Interviewer: The target is UPF0225 protein Asuc_0343 from Actinobacillus succinogenes: MTALCPCQSGLDYADCCEPFHSFKTCPQTAEQLMRSRYCAYVLKNIDYVIQTTVPGQQAQLDKTLLQDWANDTSWTGLQIVRHQPAVSKIHSKVEFNAFFKVNDEKQTHNENSLFVKIDGRWYFVDSTVELPNQKHPCLCGSGKKFKHCCGAYL

The starting nanobody, numbered sequentially along its chain, is: EVQLVESGGGVVQPGGSLRLSCAASGFAFSSFNMYWYRQAAGIERELIASILISGRTKYVDSVKGRFTISRDNSENTMYLQMNSLRAEDTGLYYCAAGRFRGFSLSVFAYWGQGTLVTVSS

Co-folded model of the target and the binder:
């Protein structure tokens, strides 16, 4: 097995993202998580994408639509722009460019994504689905108000 | 301000046809996947057709072959051509717009107000 990992790490897939995708191990940093989610999209592994989103948000994700998008998108690369590993004890941000093609035209998606650590595991915080009211408990289960937890970094 | 405005609903006999339009403003229409949902009385909204930014389309089995989704990016408008209409097609039809974020896809980004389609004799 000499195939390079799609995540652009320079490692073989078997030594990079495959252990994450098989749930043998978990990413140790938000950057590793973000790379493994990109890799999952390239390989059309939507279950991994859903399972690495904050648990309380997973029911709001449509697996069929995610699968359709992954099948329709030709990903051509990933560039980490900036990693802020500790914007709080449990929060990290990763800014990246993801490159893809639509009808043979190059596209770039830039995003500065929020990740939160829950019970020792990193998860992506999806701000495009319904979020708690500012004073309600945070989506991460910390017990803090949303505005003083994940909401402060979105 | 983002707006999605559906039109073209009405009363039609079984076997008839309607064409729905969804006029969009306030966002970069060509960069969004577009969707038609319908809601019958007492039932949750159901996705019935989608058209991706690539132009590829998908349909639920119950409308496949009868409904055609299309988009005109120059007019910021999506369409749903509905043929061979049946009583079970009766409902409120919504357009929705979504984009991916963090390698997730959400359809909560923008919704229209709906246009009513009634199929009855």

Designer: Every structure and binding effect here is computed, and none is measured.

Interviewer: I need a binder at least as good as the reference, for now the starting design. Does I53V/R56S/R101D/F103M clear that bar?

Designer: No, it is predicted to fall short. In the reference, binder I53 touches target W69 and V102, R56 forms a salt bridge with target D72, R101 hydrogen-bonds to target S127, and F103 sits among target Y38, Y41, W75 and F96. The mutant has no reliable pose, so I cannot say which contacts suffer.

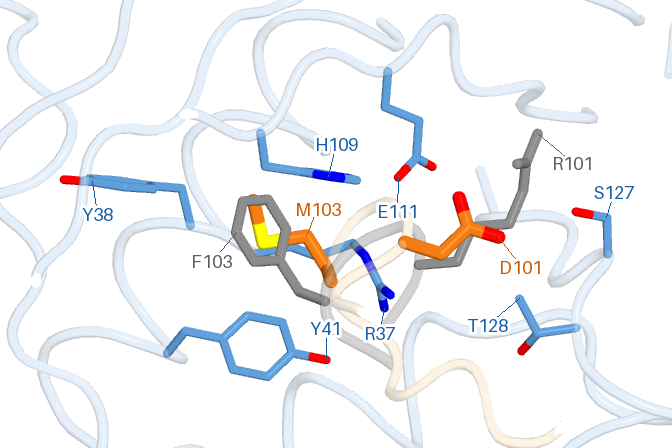
F103M and R101D with target Y38, Y41 and S127; old side chains are gray, new ones orange and target residues blue. Dashes in these pictures mark polar contacts in a single prediction; some don't hold up in repeat predictions, and the text doesn't count them.

Interviewer: Does I53W/R56H/R101Y/S104Q improve or worsen binding?

Designer: It worsens predicted binding. It replaces the same arginines, enlarges position 53, and removes the serine that hydrogen-bonds to target D126. Lost polar contacts or added bulk could be responsible, but the new arrangement is uncertain.

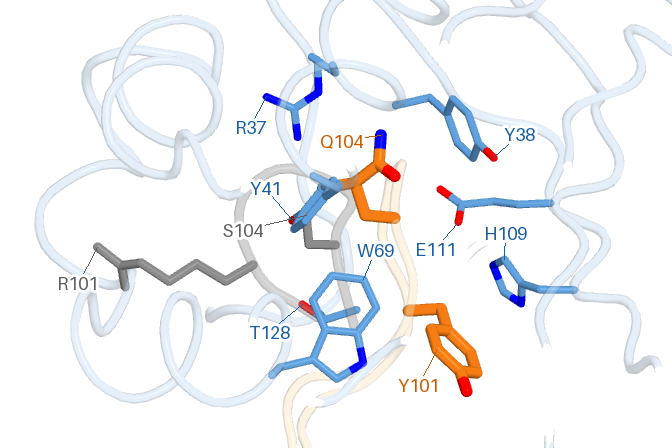
S104Q and R101Y with target Y41, E111 and T128, the old binder overlaid on the new pose.

Interviewer: Is A28I/F32Y deleterious to binding?

Designer: Probably, according to the prediction. Neither CDR1 residue touches the target consistently in the reference, and the mutant cannot be placed confidently, so contacts offer no explanation.

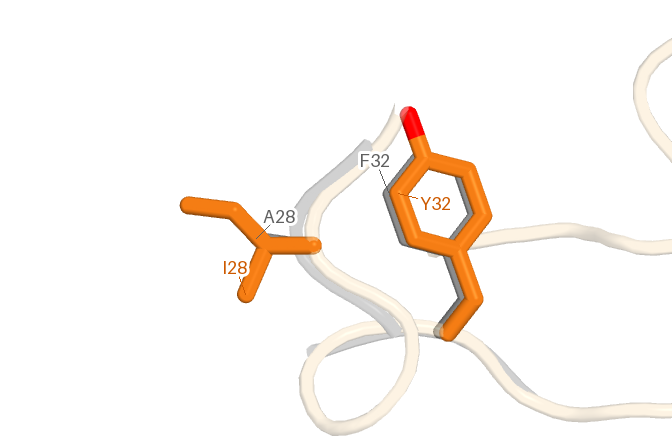
A28I and F32Y, with no target residue near enough to draw.

Interviewer: What's the binding outcome of R56S/F103M?

Designer: No meaningful predicted shift, so the reference stays. The salt bridge to target D72 and the ring at binder position 103 may be dispensable, though the pose is uncertain. The first mutant's decline therefore seems to involve I53V, R101D or both, in that background.

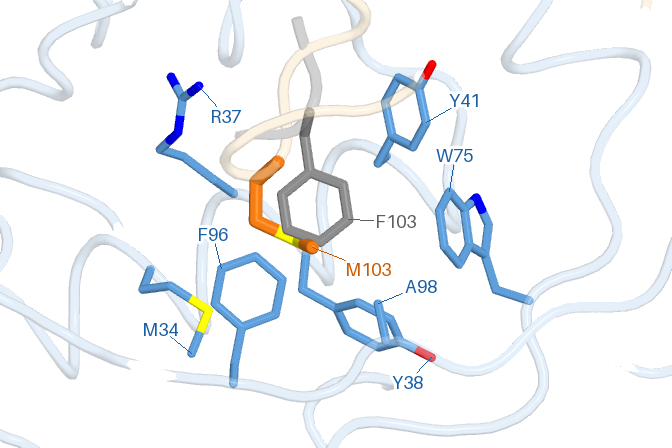
F103M with target Y38, Y41, W75 and F96.

Interviewer: Might L52R/F100V/G102M make this a weaker binder?

Designer: Yes, it is predicted to be weaker. Binder L52 rests against target D68 and D72, binder F100 against target W69, W75 and H109, and the G102 backbone hydrogen-bonds to target R37 and E111. Charge, size and flexibility change together, with no dependable pose to separate them.

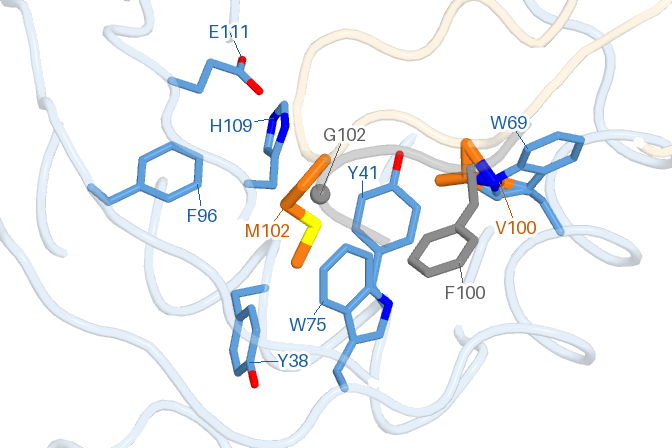
G102M and F100V with target W69, W75 and H109, the old binder overlaid on the new pose.

Interviewer: Does G102V alone at least match the reference?

Designer: No, its predicted binding falls short. The new geometry is unresolved, but glycine permits backbone shapes that branched valine resists. I infer that CDR3 needs that freedom, or glycine's small size, to approach the target.

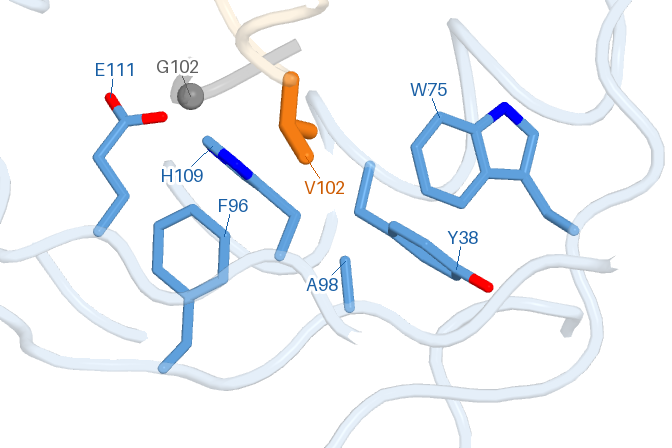
G102V with target Y38, W75 and E111, the old binder overlaid on the new pose.

Interviewer: Does N33F/R56S/S106I/F108L help or hurt binding?

Designer: It hurts, in the prediction. Besides R56, it replaces binder N33, S106 and F108, which touch target W69, T128 and Q60 respectively. Without a trustworthy pose, no single replacement can be blamed.

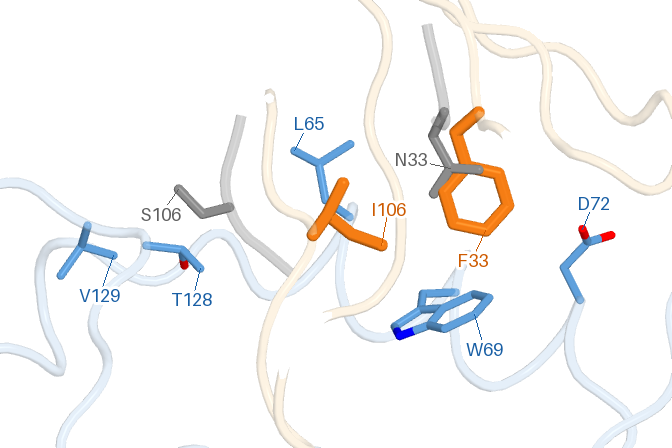
S106I and N33F with target W69, D72 and T128.

Interviewer: Is F103V/V107L deleterious?

Designer: Yes, it is predicted to be. Binder F103 occupies the target's aromatic pocket, and V107 touches target L65. Valine may be too short for a pocket that tolerates methionine, but the pose is unsettled and V107L could contribute.

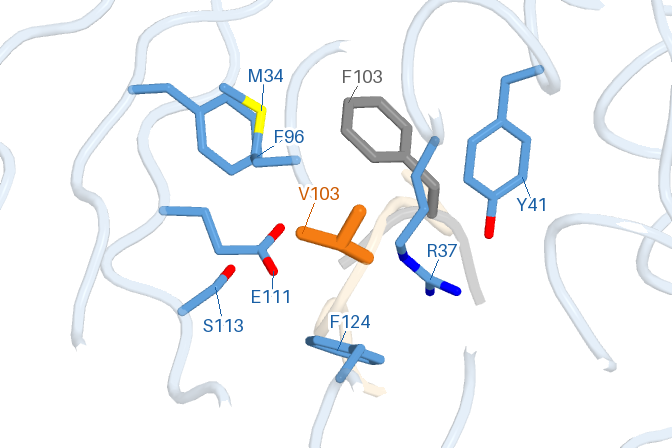
F103V with target R37, Y41 and F96.

Interviewer: What's the outcome of N33F/G98Y/R101D?

Designer: A predicted improvement, and it becomes the reference. Binder N33 touches only target W69, whereas F33 lies along D68, W69 and D72 of that helix. Y98 reaches target L65, where glycine has no steady contact. D101 gives up target S127 and T128 and merely grazes H109.

The pose also shifts: binder Y35 gains a hydrogen bond to target D68, and the I53 backbone bonds to target D72 and N103, although I53 leaves target W69. The new rings plausibly cover the helix better, but no replacement is isolated.

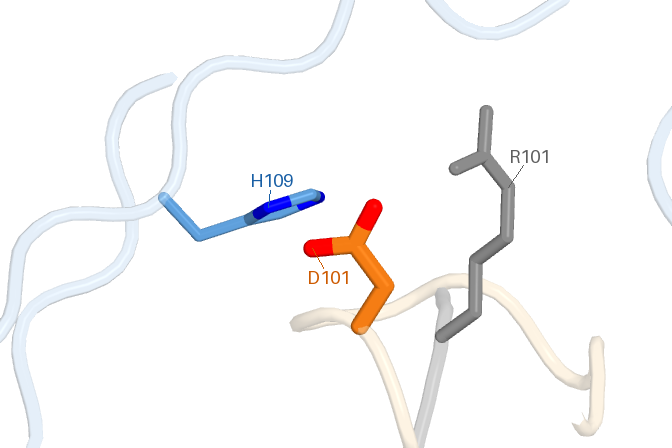
R101D with target H109, the old binder overlaid on the new pose.

Interviewer: I wonder whether G102Q weakens this new reference.

Designer: Yes, modelled binding is weaker. The glycine backbone now hydrogen-bonds to target W69. Glutamine loses that bond and leans on target H109, while binder I53 loses its bond to target N103. New backbone bonds from binder F103 to target H109 and E111 apparently do not compensate. Again, the loop seems to prefer glycine.

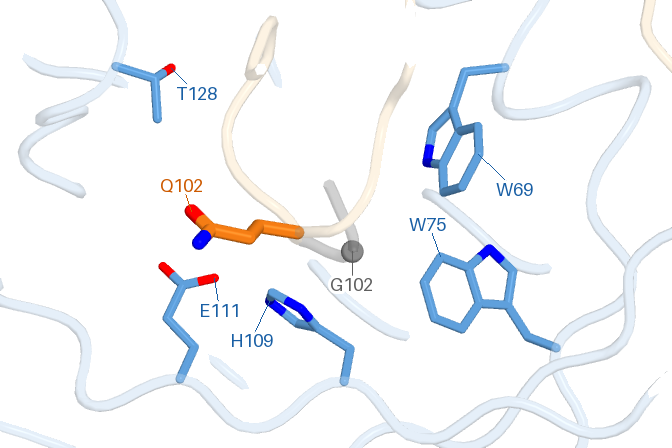
G102Q with target W69, H109 and E111.

Interviewer: Is I53V/F103M/S104R at least as good as the reference?

Designer: Yes, it matches it in the prediction, but is not carried forward. Binder V53 keeps the backbone bond to target D72 and loses the one to N103. Methionine touches the same pocket residues as phenylalanine and adds a backbone bond to target Y41. Where S104 only brushes the target, R104 forms a salt bridge with target E111. Gains and losses may cancel.

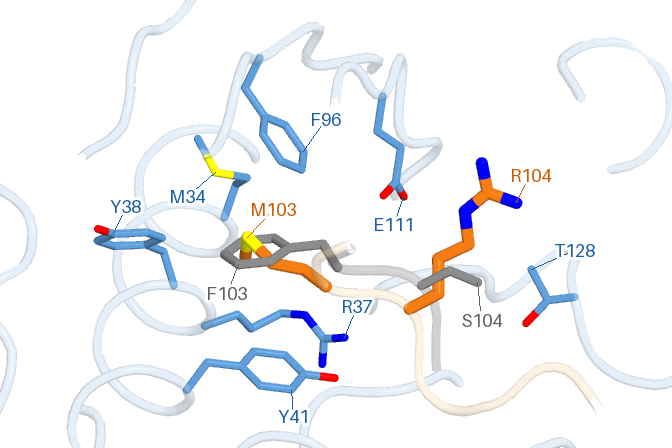
F103M and S104R with target Y41, F96 and E111.

Interviewer: Does I53V/F103M/S104R/S106N improve or worsen binding?

Designer: It improves predicted binding and becomes the reference. Only S106N distinguishes it from the previous mutant, so asparagine makes the difference in this background. It rests against target T128, where serine makes a backbone hydrogen bond. Binder M103 gains a backbone bond to target H109, and R104 lies against target H109 and T128 without a salt bridge. The benefit may come from how the whole loop settles.

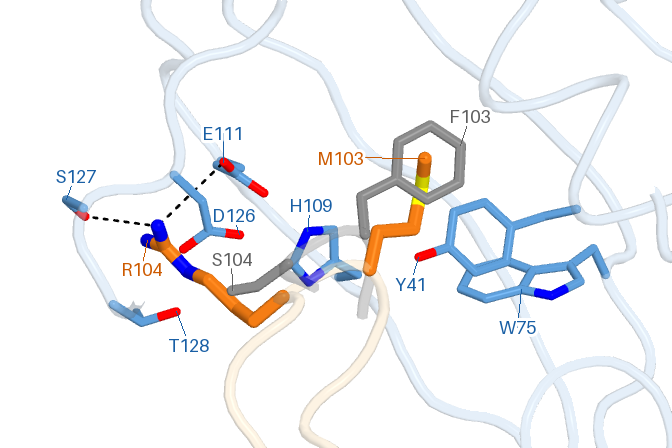
F103M and S104R with target Y41, H109 and T128.

Interviewer: Is R56S/F108L deleterious?

Designer: No, it is predicted to be advantageous, and both replacements are kept. Binder R56, in CDR2, pairs with target D72 and hydrogen-bonds to the backbone of target N71; serine does neither. Position 108 has no lasting target contact before or after. The contacts do not explain this gain.

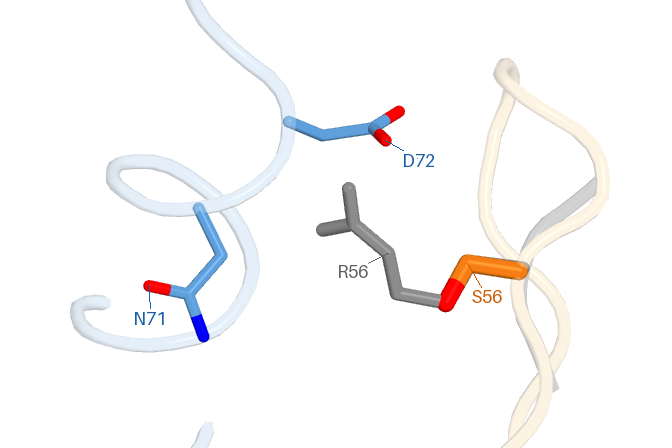
R56S with target N71 and D72.

Interviewer: What does V107P do to binding?

Designer: It brings a predicted improvement and joins the reference. Valine only skims target L65, and proline has no consistent contact. However, binder M103 gains contact with target R37, and N106 with target V129. Proline restricts the backbone, so it may hold CDR3 in a shape that suits its neighbours.

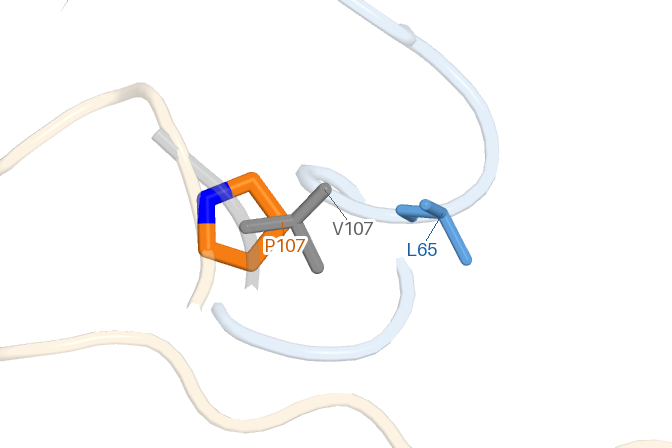
V107P with target L65.

Interviewer: Would R99Y/D101R/R104D make a weaker binder?

Designer: Yes, it is expected to be weaker. Binder R104 lies against target H109, E111 and T128, and aspartate there puts a negative charge beside E111. Binder L105 also loses target T53 and its backbone bond to target D126. Positions 99 and 101 hardly reach the target, so repulsion is a plausible cause, though not an isolated one.

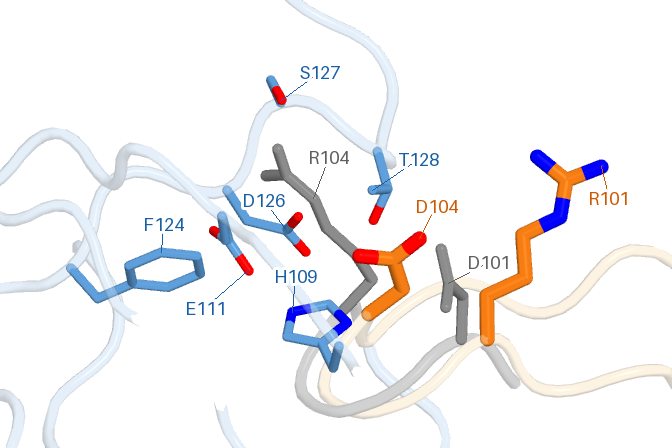
R104D and D101R with target H109, E111 and T128.

Interviewer: Does Y35K/K58Y/F100V meet the reference's standard?

Designer: No, it is predicted to fall far short. All three positions grip one target helix. Binder Y35 touches target L65 and hydrogen-bonds to D68, binder K58 forms a salt bridge with that aspartate, and binder F100 covers target L65, L66 and W69. No credible pose emerges, which suggests that this grip matters collectively.

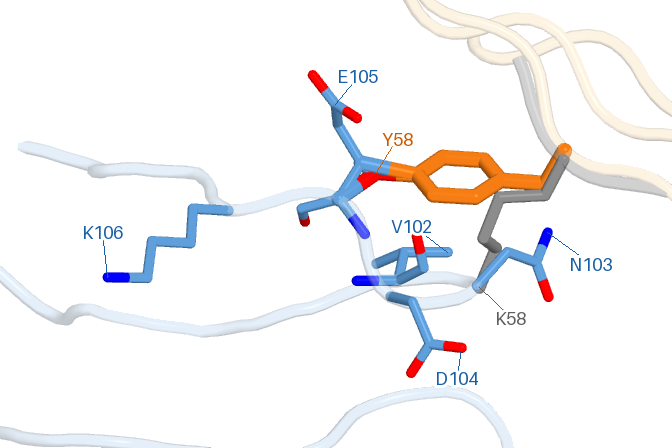
K58Y with target V102, N103 and D104, the old binder overlaid on the new pose.

Interviewer: Can you tell me whether R104Y/N106L improves or worsens binding?

Designer: Neither; it looks neutral in the prediction, and the reference stays. Tyrosine covers target H109, E111 and T128 as arginine does, suggesting that positive charge is optional. Leucine retains target V129 but loses asparagine's contact with target T128, including a hydrogen bond to its backbone.

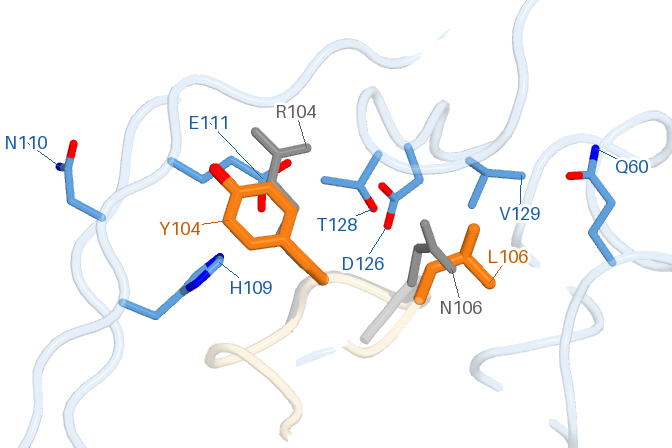
R104Y and N106L with target H109, E111, T128 and V129.

Interviewer: Is S54R/M103Y/R104Y deleterious?

Designer: Yes, the predicted loss is large. Binder Y103 reaches target M34, E111 and F124 but abandons methionine's contacts with target Y38 and W75. R54 still bonds to target D72, yet its neighbour V53 loses target V102 and N103, and binder G102 loses its bond to target W69. Since R104Y is tolerated in the previous mutant, I suspect bulk at 54 or the polar ring at 103.

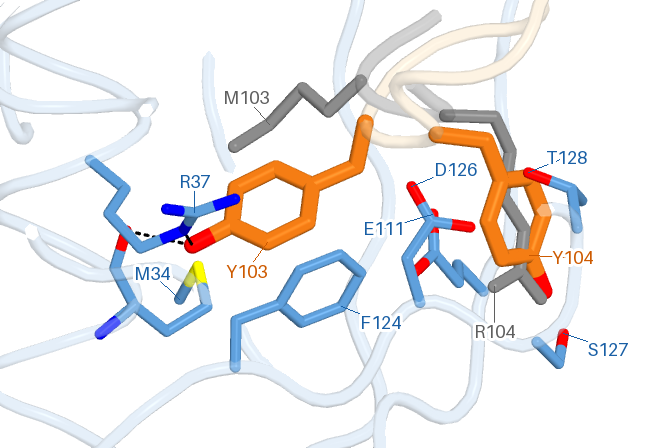
M103Y and R104Y with target M34, R37, E111 and F124.

Interviewer: Which design is best overall?

Designer: The one carrying N33F/I53V/R56S/G98Y/R101D/F103M/S104R/S106N/V107P/F108L. Its predicted binding is far better than the start's, with a confidently modelled interface: EVQLVESGGGVVQPGGSLRLSCAASGFAFSSFFMYWYRQAAGIERELIASILVSGSTKYVDSVKGRFTISRDNSENTMYLQMNSLRAEDTGLYYCAAYRFDGMRLNPLAYWGQGTLVTVSS

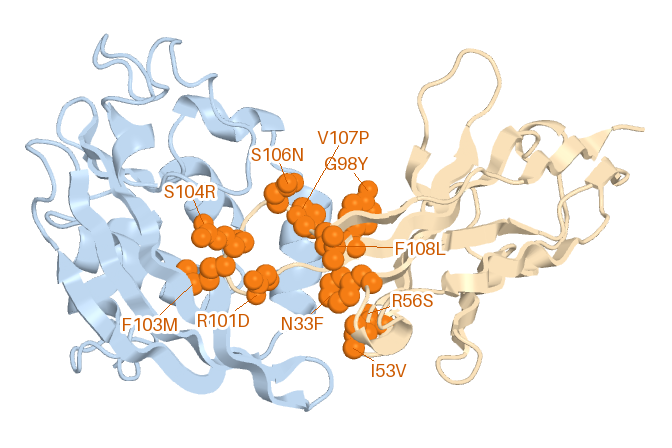
The whole final complex, with the target pale blue, the binder pale orange and side chains that differ from the start as orange spheres.

Interviewer: What does this target want from a binder?

Designer: The predictions favor aromatic cover of the target helix around L65 to D72, supplied by binder F33, Y35, Y98 and F100, with L52 alongside. That helix's aspartates take polar partners: binder Y35 and K58 for target D68, and binder S54 and the V53 backbone for target D72.

In CDR3, they favor glycine at 102 and methionine or phenylalanine at 103 for the aromatic pocket. Arginine at 104 and asparagine at 106 lie against the target around T128, although a tyrosine and leucine pair does about as well. Binder L105 supplies hydrophobic contact with target L61, L66 and F124, and proline at 107 may steady the loop.

They argue against enlarging binder position 102. Less certainly, because these replacements come in groups, they disfavor valine or tyrosine at 103, arginine at 54, negative charge at 104, and dismantling the helix contacts of binder Y35, K58 and F100.